Student: The target is Helix-turn-helix type 11 domain-containing protein, from Cupriavidus; the sequence may be one domain of it.
Target: MTKTIRKMKNAWTTDELDILRANWGNGTPIKDWMHLLPSRSHSGIQARAREIGLGSRGKVSRIGRSITWKLICKLLADGKPRSTKEVAEEIEISRRSIDHCMRLMHGKGIRVGDWGPQGLDGVRSRLWILGFGPDVPRPPTPSRAERASRRWREIKKDPVRLAIRTARLRLKTAEQKGLLIRRDPAAAWF
Starting binder, a 63-residue minibinder: SDEEAREEMLSELSEYAALIRESLQLLRDNINSPKGSPEKQMMIIDAISEYLNEMEATIKEYS

Predicted complex (target, then binder):
């Protein structure tokens, strides 16, 4: 009673397609995982990925093999979420290179694990962690009214800033009244 | 087809050549940085060696 290894016809099985999808985008060279597809050649794997629209593996494969990616993984291995800026500073590689790598590897070994503090413009930085799975959702962006209210509260905490802003508003109001005052009959006695 | 296989080999070799070029630039930058690290320099050198080994393996695979 011998199990026969069935030679695969040209049709790809569901199991084979699952293996292909799982490994195509993770930056691992095909030669390192093609043993999981023993009936398929290297070129057959590439042809099938093309047919089902997995896209180009070239840039993702190169980035996943790069020393830049290895350094990012080494840094993020401690589980501490970091922004692109923090990663670039710590491993001393340009922010552009780190951002490029994060964009290409997003969903392929790295994800958004947290969000940074809200800046004055209401924008939060993504904080990256290693792993597969869903990103932590971005916190809601405050409305224009909410941002203005927050700025006002910050100004109120500083008496000097509050006094300066109050004086500016009074000056602006006086200018508006001054436009009416500049049309005042007093200018006429000249 | 043989043409598709050759095209893939050339593409893989080009990818490794690009990786080596990028790694050499990173190595130069680290050597010239006041905060440069022998540990990072050795990691970059080891990566370059690995890329060269992969190019040789690619040539052998498609030959």
């Amino acid at each position: 009673m011998t199990k026969t290894i069935r030679k695969m016809k040209n049709a790809w099985t569901t199991d084979e397609l699952d293996i292909l999808r799982a490994n195509w985008g993770n930056g691992t060279p095909i030669k390192d995982w093609m043993h999981l597809l023993p009936s398929r050649s290297h070129s057959g794997i590439q042809a099938r990925a093309r047919e089902i629209g997995l896209g180009s593996r070239g840039k993702v494969s190169r980035i996943g093999r790069s020393i830049t990616w290895k350094l990012i993984c080494k840094l993020l291995a401690d589980g501490k979420p970091r922004s692109t800026k923090e990663v670039a500073e710590e491993i001393e590689i340009s922010r552009r290179s780190i951002d490029h790598c994060m964009r290409l590897m997003h969903g392929k070994g790295i994800r958004v694990g947290d969000w940074g503090p809200q800046g004055l413009d209401g924008v939060r930085s993504r904080l990256w962690i290693l792993g597969f799975g869903p990103d932590v959702p971005r916190p809601p962006t405050p409305s224009r009214a909410e941002r203005a209210s927050r700025r006002w509260r910050e100004i109120k905490k500083d008496p000097v800033r509050l006094a300066i802003r109050t004086a500016r508003l009074r000056l602006k109001t006086a200018e508006q009244k001054g436009l009416l005052i500049r049309r005042d009959p007093a200018a006429a006695w000249f | 087809s043989d043409e598709e296989a050759r095209e893939e080999m050339l593409s893989e070799l080009s990818e490794y050549a690009a990786l080596i070029r990028e790694s050499l630039q990173l190595l130069r930058d680290n050597i010239n940085s006041p905060k440069g690290s022998p540990e990072k320099q050795m990691m970059i050198i080891d990566a370059i060696s690995e890329y060269l080994n992969e190019m040789e393996a690619t040539i052998k695979e498609y030959s």
Nothing here comes from a binding experiment: the structures and the effects of every change are computed predictions.
First, what's the verdict on E15G + L26F + A47S? Binder residues 15 and 26 are in helix 1, and 47 is in helix 2.

Tutor: Unfavourable, with weaker predicted binding. In the starting design, binder Glu15 packs against target Arg62 and forms a salt bridge with it; Gly15 has almost no contact there. Leu26 packs on target Ile93, while Phe26 moves to Ile67. Ala47 packs on Ile67, but Ser47 makes only slight contact with Ile67 and Lys70. The whole pose also shifts, so the blame can't be divided. One likely factor is that glycine has no charge to offer an arginine. The starting design remains the current lead.

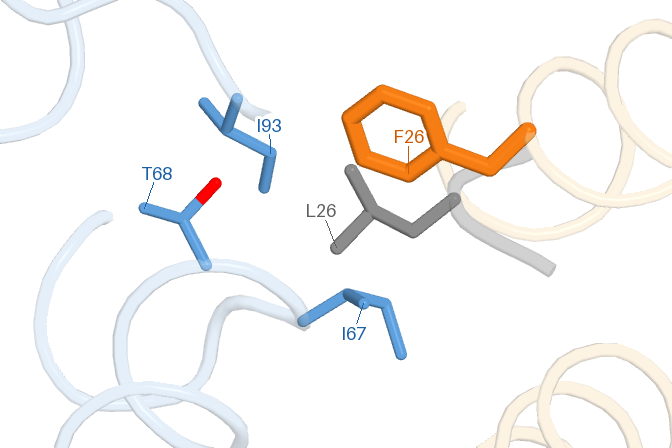
Close-up of L26F, with the old side chain gray, the new one orange and target residues Ile67, Thr68 and Ile93 blue. Here and below, any dashes link polar atoms that lie close in one sampled model; the discussion ignores those that don't recur across predictions.

Student: Any binding penalty from M43F, in helix 2?

Tutor: None; it's a predicted bonus. Met43 packs on target Leu71 and Lys74. Phe43 keeps both and adds Ile67 and Lys70. Around it, binder Leu26 and Ile44 now pack on Ile67, while Ala47 trades Ile67 for Lys70 and Ala18 gives up its packing on Arg62. A broad aromatic ring probably covers this mixed patch of greasy side chains and lysine stems better than methionine does. M43F is carried forward in the current lead.

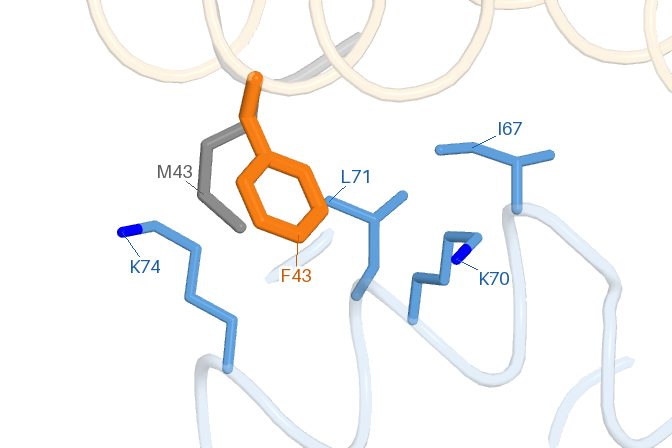
Close-up of M43F, with target residues Ile67, Lys70, Leu71 and Lys74 drawn.

Student: Would you keep the S23D + K40R variant or drop it? That's one change in each helix.

Tutor: Drop it; predicted binding suffers badly. In the current lead, Ser23 only grazes target Ile67. Lys40 does more: its side chain hydrogen-bonds to the backbone of Ile91, packs on that residue and forms a salt bridge with Glu92. The model finds no reliable pose for the variant, so its new contacts can't be read. Arginine keeps lysine's positive charge, so the aspartate beside a hydrophobic isoleucine is the likelier problem, though this pair can't prove it. The current lead stands.

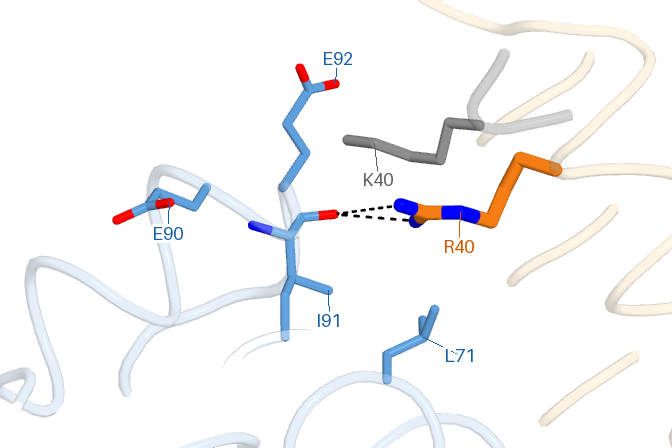
Close-up of K40R, with target residues Leu71, Glu90, Ile91 and Glu92 drawn.

Student: Does the E8Y + E39W variant retain less affinity for the target than the current lead? Residue 8 is near the start of helix 1, and 39 is in helix 2.

Tutor: Yes, it's predicted to retain less. Tyr8 does find a partner: where Glu8 packs on target Gln46, the tyrosine packs on His42 and hydrogen-bonds to it. Trp39, however, has no lasting contact, whereas Glu39 forms a salt bridge with Lys74. Nearby, Glu15 switches its salt bridge from Arg65 to Arg62, Lys35 leaves Glu92, and Ala47 swaps Lys70 for Ile67. The lost charge pairing with Lys74 may outweigh what Tyr8 gains, but the two changes aren't separated. The current lead is unchanged.

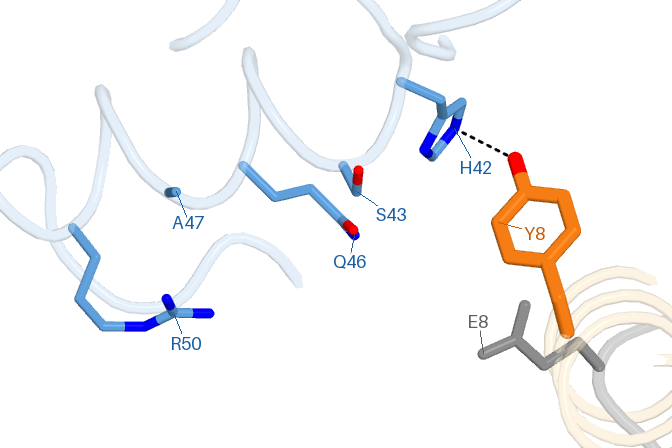
Close-up of E8Y, with target residues His42, Ser43, Gln46, Ala47 and Arg50 drawn.

Student: What's the verdict on L19V + K35D? Residue 19 is in helix 1, and 35 is in the loop between the helices.

Tutor: Unfavourable, with much weaker predicted binding. Leu19 packs on target Arg62 and Arg65, and Lys35 packs on Glu92. The variant has no dependable modelled pose, so neither replacement can be placed. Aspartate would set a negative charge near the negative Glu92, a plausible source of trouble, but the shorter valine could contribute too. The current lead stays.

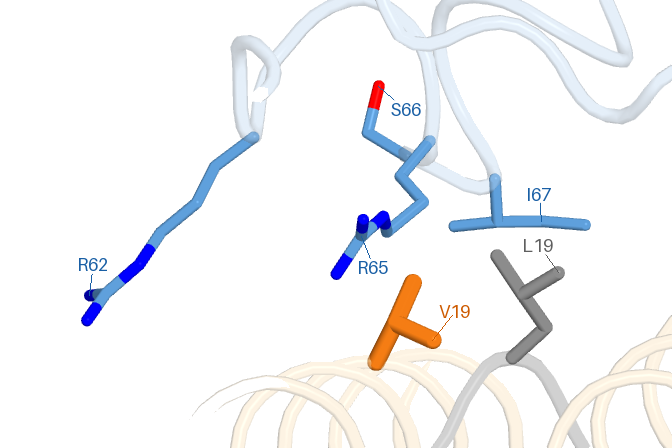
Close-up of L19V, with target residues Arg62, Arg65, Ser66 and Ile67 drawn.

Student: Any binding penalty from E15Q + I44E, one change in each helix?

Tutor: Yes, a large predicted penalty. Glu15 forms a salt bridge with target Arg65, and Ile44 packs on Ile67. Again the prediction settles on no trustworthy pose. The variant removes a negative charge where the target is positive and adds one where it is hydrophobic, so both changes look ill-matched; their shares are unknown. The current lead holds.

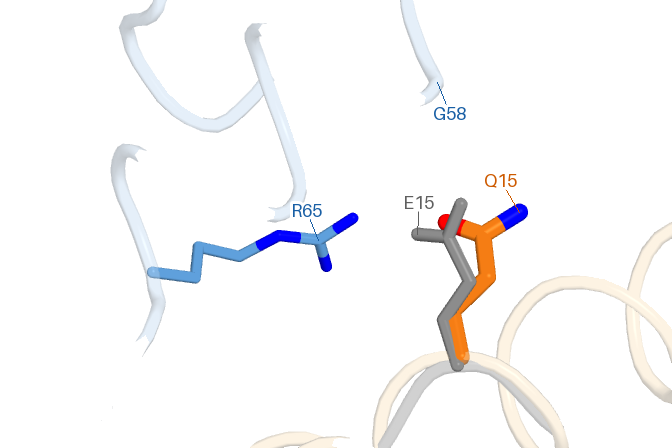
Close-up of E15Q, with the variant laid onto the earlier design's pose and target residues Gly58 and Arg65 drawn.

Student: Would you keep the F43S + Y51F variant or drop it? Both positions are in helix 2.

Tutor: Drop it; predicted binding suffers severely. Phe43 packs on target Ile67, Lys70, Leu71 and Lys74. Tyr51 packs on Arg65 and Lys70, and its side chain hydrogen-bonds to the backbone of Arg65 and Ile67. The variant's pose is too uncertain to show what replaces them. Serine is small and polar, and phenylalanine lacks tyrosine's hydroxyl, so each change plausibly costs something. The current lead remains.

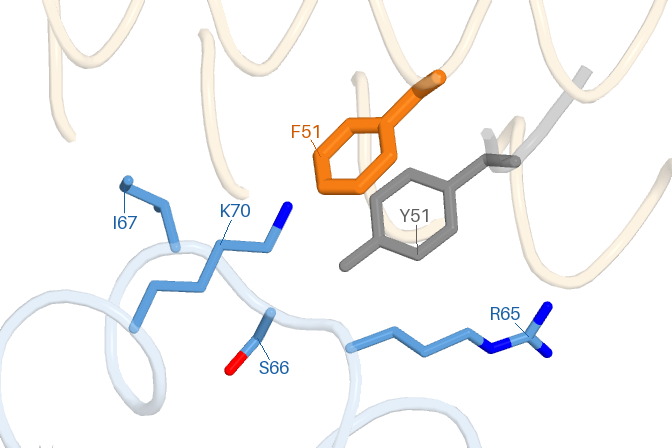
Close-up of Y51F, with target residues Arg65, Ser66, Ile67 and Lys70 drawn.

Student: Does the A18G + F43M variant retain less affinity than the current lead? It puts methionine back at 43 and changes a helix 1 alanine.

Tutor: Yes, it's expected to retain less. Residue 18 has only a faint contact with target Arg62 before and after. Met43 keeps Leu71 but loses Ile67, Lys70 and Lys74. Leu26 and Ile44 also come away from Ile67, while Ala47 moves from Lys70 to Ile67. This fits the earlier gain from M43F: methionine seems to cover the patch less fully than the aromatic ring. A18G could still play a part. The current lead keeps Phe43.

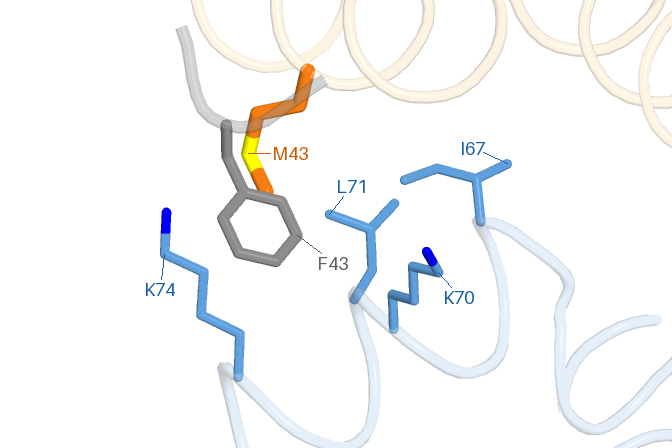
Close-up of F43M, with target residues Ile67, Lys70, Leu71 and Lys74 drawn.

Student: What's the verdict on S23D by itself?

Tutor: Unfavourable, with far weaker predicted binding. Asp23 actually packs on target Ile67, which Ser23 scarcely meets. But Phe43 loses Lys70 and Lys74, and Glu15 shifts its salt bridge from Arg65 to Arg62. A charged side chain against hydrophobic Ile67 is probably a poor match. Since this change alone does such damage, it could account for the earlier failure alongside K40R. Ser23 stays in the current lead.

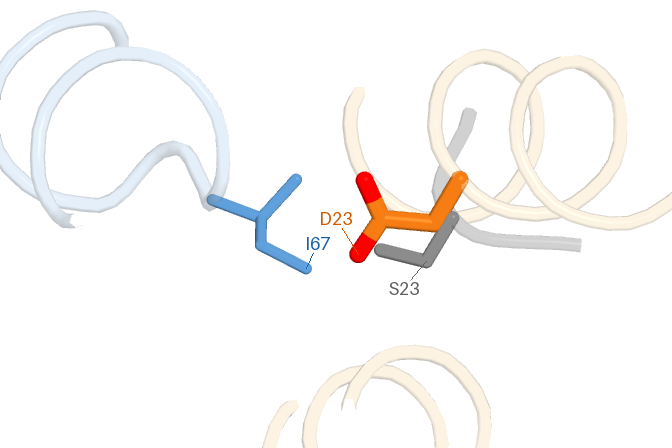
Close-up of S23D, with target residue Ile67 drawn.

Student: Any binding penalty from K40S, in helix 2?

Tutor: Yes, a predicted penalty. Lys40 packs on target Ile91, hydrogen-bonds to its backbone and forms a salt bridge with Glu92. Ser40 holds on to none of this. Elsewhere, Glu54 loses its salt bridge with Lys31, while Glu15 gains one with Arg62. Serine is probably too short to replace what lysine reaches. Lys40 stays in the current lead.

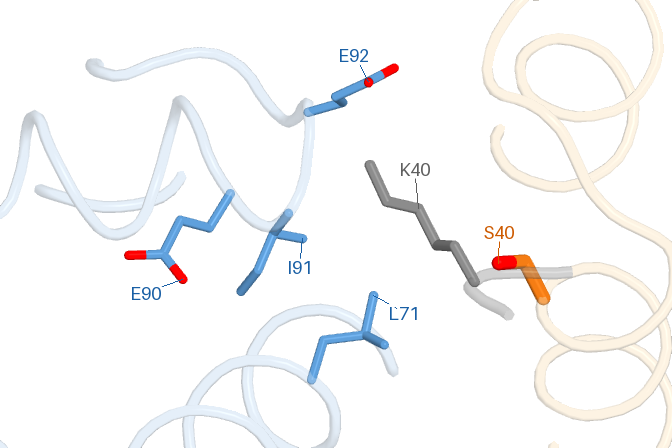
Close-up of K40S, with target residues Leu71, Glu90, Ile91 and Glu92 drawn.

Student: Would you keep the A47L + E61Q variant or drop it? Both are in helix 2, with 61 close to the binder's end.

Tutor: Drop it; predicted binding suffers heavily. Leu47 packs on target Ile67 as well as Lys70, which Ala47 already touches. Gln61 exchanges Glu61's packing on His42 for a hydrogen bond to Gln46. Yet Phe43 loses Ile67, and Glu50 loses its salt bridge with Lys70. Uncharged leucine can't make up for that lost pairing, which may be part of the cost. The separate effects remain unknown, and the current lead stands.

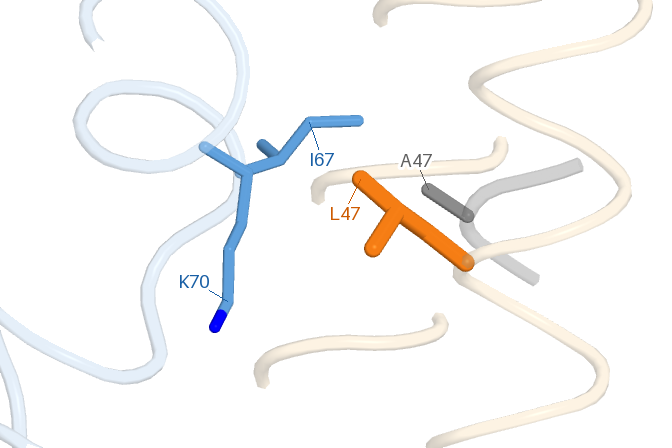
Close-up of A47L, with target residues Ile67 and Lys70 drawn.

Student: Does the A47P variant retain less affinity than the current lead?

Tutor: Yes, it's predicted to retain less. Pro47 itself touches more of the target, packing on Ile67, Lys70 and Lys74, and Asp46 gains a salt bridge with Lys74. But Phe43 loses Ile67 and Lys70, and Ile44 loses Ile67. Proline fits poorly in the middle of a helix, so it may disturb these neighbours. Ala47 stays in the current lead.

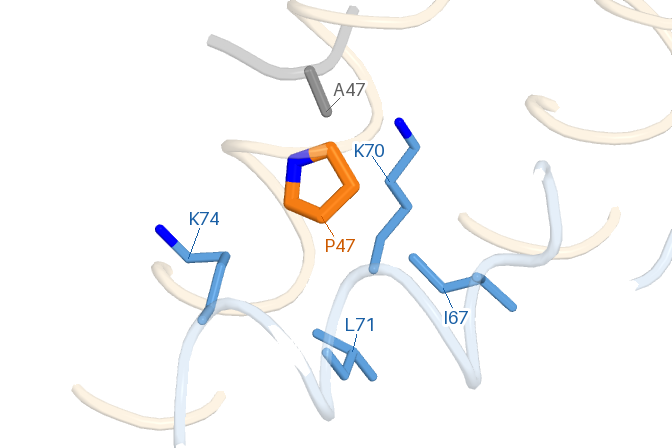
Close-up of A47P, with target residues Ile67, Lys70, Leu71 and Lys74 drawn.

Student: What's the verdict on Y16W + L26V + A47E? The first two are in helix 1.

Tutor: Favourable: predicted binding improves. Trp16 still packs on target Arg65 but loses Tyr16's hydrogen bond to it. Val26 keeps Ile67 and gives up Ile93. Glu47 packs on Ile67 and Lys70 and forms a salt bridge with Lys70. In exchange, Glu12 loses its salt bridge with Arg65, and Glu50 loses its own with Lys70. Glutamate's negative charge suits Lys70, a likely help, but no single change can claim the gain. All three join M43F in the current lead.

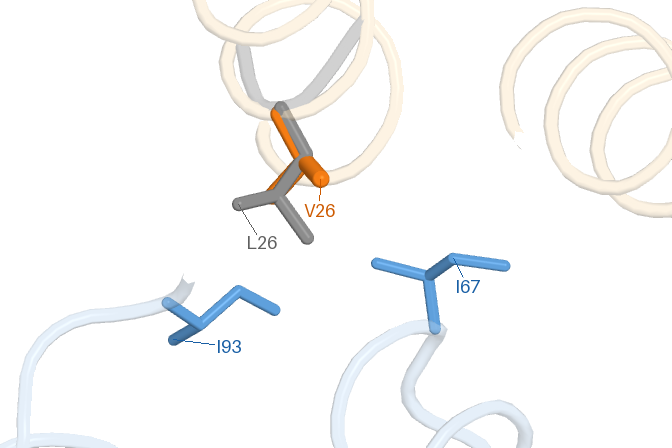
Close-up of L26V, with the old binder laid onto the new pose and target residues Ile67 and Ile93 drawn.

Student: Any binding penalty from N30S, towards the end of helix 1?

Tutor: None; it's a predicted bonus. Asn30 has only a marginal contact with target Glu92, and Ser30 has no stable one. The contacts therefore don't explain the improvement. N30S enters the current lead, but it teaches little about the target's surface.

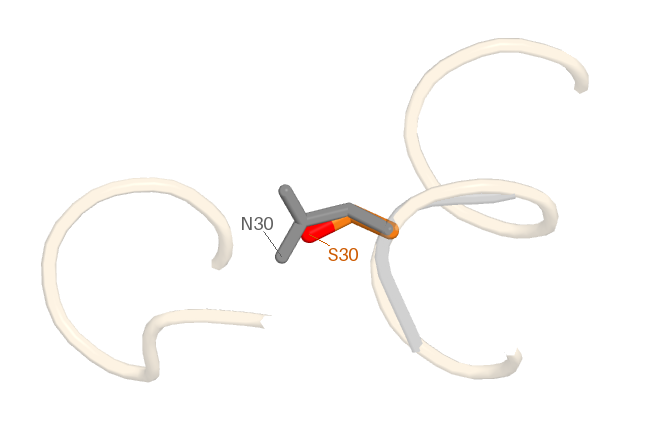
Close-up of N30S, with the old binder laid onto the new pose and no target residue close enough to be drawn.

Student: Would you keep the I44A variant or drop it? This one tests helix 2 alone.

Tutor: Drop it; predicted binding suffers. Ile44 packs on target Ile67, and Ala44 hardly reaches it. Glu15 gains packing on Arg62 and Glu22 on Ile67, but Lys40 loses its salt bridge with Glu92 and Tyr51 its packing on Lys70. Alanine is probably too small to cover Ile67. Ile44 stays in the current lead.

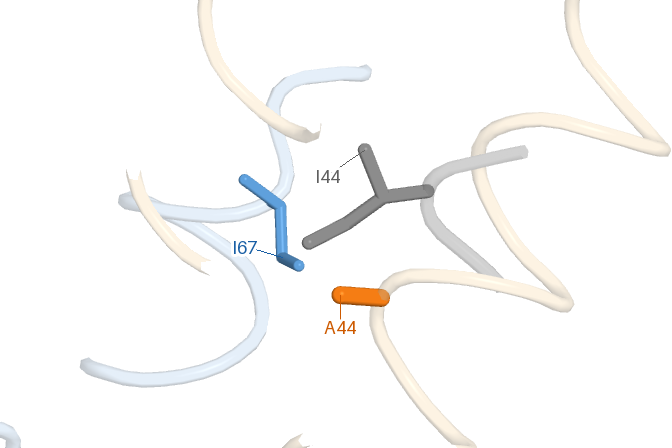
Close-up of I44A, with target residue Ile67 drawn.

Student: Does the F43M + Y51L variant retain less affinity than the current lead?

Tutor: Yes, it's predicted to retain far less. Met43 keeps target Leu71 and Lys74 but loses Lys70. Leu51 has only slight contact with Arg65, losing Tyr51's packing on Lys70 and its side-chain hydrogen bonds to the backbone of Arg65 and Ile67. Lys40 also loses Leu71 and Glu92. Leucine has no hydroxyl to make those hydrogen bonds, a likely part of the loss, though the changes come together. The current lead is unchanged.

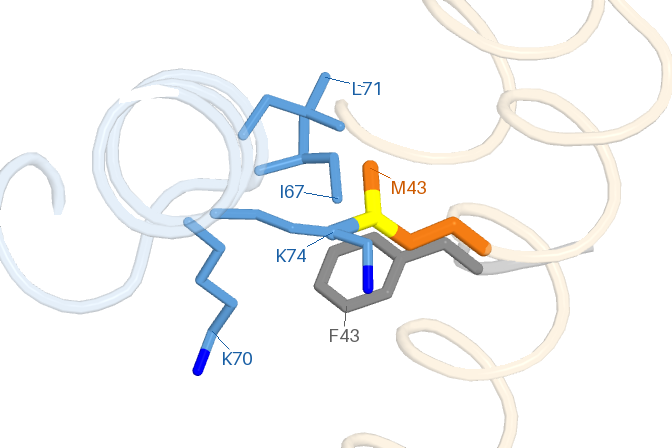
Close-up of F43M, with target residues Ile67, Lys70, Leu71 and Lys74 drawn.

Student: What's the verdict on E15Q + L19Y + I44L?

Tutor: Unfavourable, with weaker predicted binding. Tyr19 keeps Leu19's packing on target Arg62, Arg65 and Ser66, and its side chain adds a hydrogen bond to the backbone of Arg62. Leu44 still packs on Ile67. Gln15, however, loses Glu15's salt bridge with Arg65 and makes only light contact with the arginines. Glu22 gains Ile67 and Glu39 gains a salt bridge with Lys74, while Val26 loses Ile67. The missing charge at 15 is a reasonable suspect, not a proven one. The current lead stays.

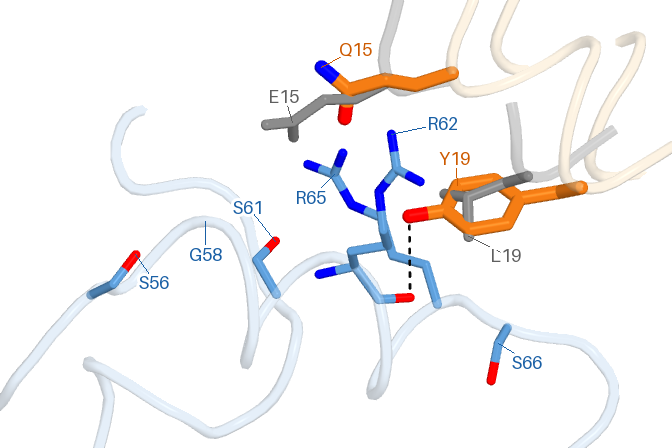
Close-up of L19Y and E15Q, with target residues Ser56, Gly58, Ser61, Arg62, Arg65 and Ser66 drawn.

Student: Any binding penalty from L19F + K40L, one change in each helix?

Tutor: None; it's a predicted bonus. Phe19 packs on the same target residues as Leu19: Arg62, Arg65 and Ser66. Leu40 gives up Lys40's hydrogen bond to the backbone of Ile91 and its salt bridge with Glu92, but packs on Leu71, Lys74 and Ile91. Ile44 gains Leu71. Hydrophobic leucine probably suits Leu71 and Ile91, which short, polar serine did not reach. The credit is still shared with L19F. Both changes are carried forward.

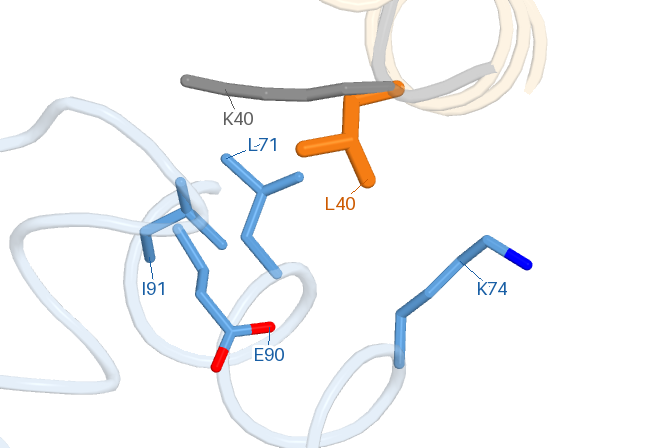
Close-up of K40L, with the old binder laid onto the new pose and target residues Leu71, Lys74, Glu90 and Ile91 drawn.

Student: Which design finishes as the overall best?

Tutor: That last variant. It combines L19F, K40L, N30S, Y16W, L26V, A47E and M43F, and its predicted binding is far better than the starting design's.
Final binder: SDEEAREEMLSELSEWAAFIRESLQVLRDSINSPKGSPELQMFIIDEISEYLNEMEATIKEYS

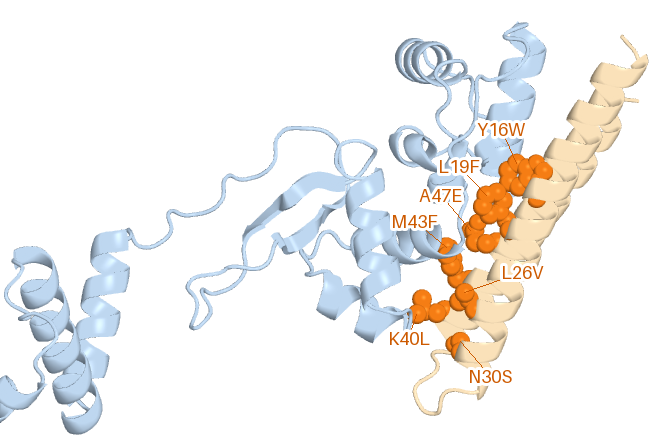
The whole final complex, with the target pale blue, the binder pale orange and the side chains that differ from the start shown as orange spheres.

Student: So what does this target want from a binder?

Tutor: The predictions favor a hydrophobic centre edged by matched charges. At the centre, binder position 43 wants an aromatic: Phe43 covers target Lys70, Leu71 and Lys74, and going back to methionine is unfavourable both times, though always with another change. Position 44 wants a bulky hydrophobic; alanine alone weakens predicted binding, and isoleucine is the safest choice. Leucine at 40 adds hydrophobic cover near Leu71 and Ile91, while serine there is too little.

Around that centre, keep Tyr51, whose side chain reaches the backbone of Arg65 and Ile67; both replacements fare badly, but always alongside changes at 43. Keep Glu15 facing the arginines, with the same caution, since its replacements were never tested alone. Glutamate at 47 suits Lys70, and a large hydrophobic at 19 suits the Arg62 and Arg65 area, with phenylalanine in the best design. Trp16 and Val26 belong to a favourable combination, so their own worth is unsettled.

The clearest things to avoid are aspartate at 23, beside Ile67, and proline at 47, within helix 2: each weakens predicted binding by itself. More broadly, don't put a bare charge against Ile67, and don't count new contacts as a gain until you've checked what the neighbouring residues lose.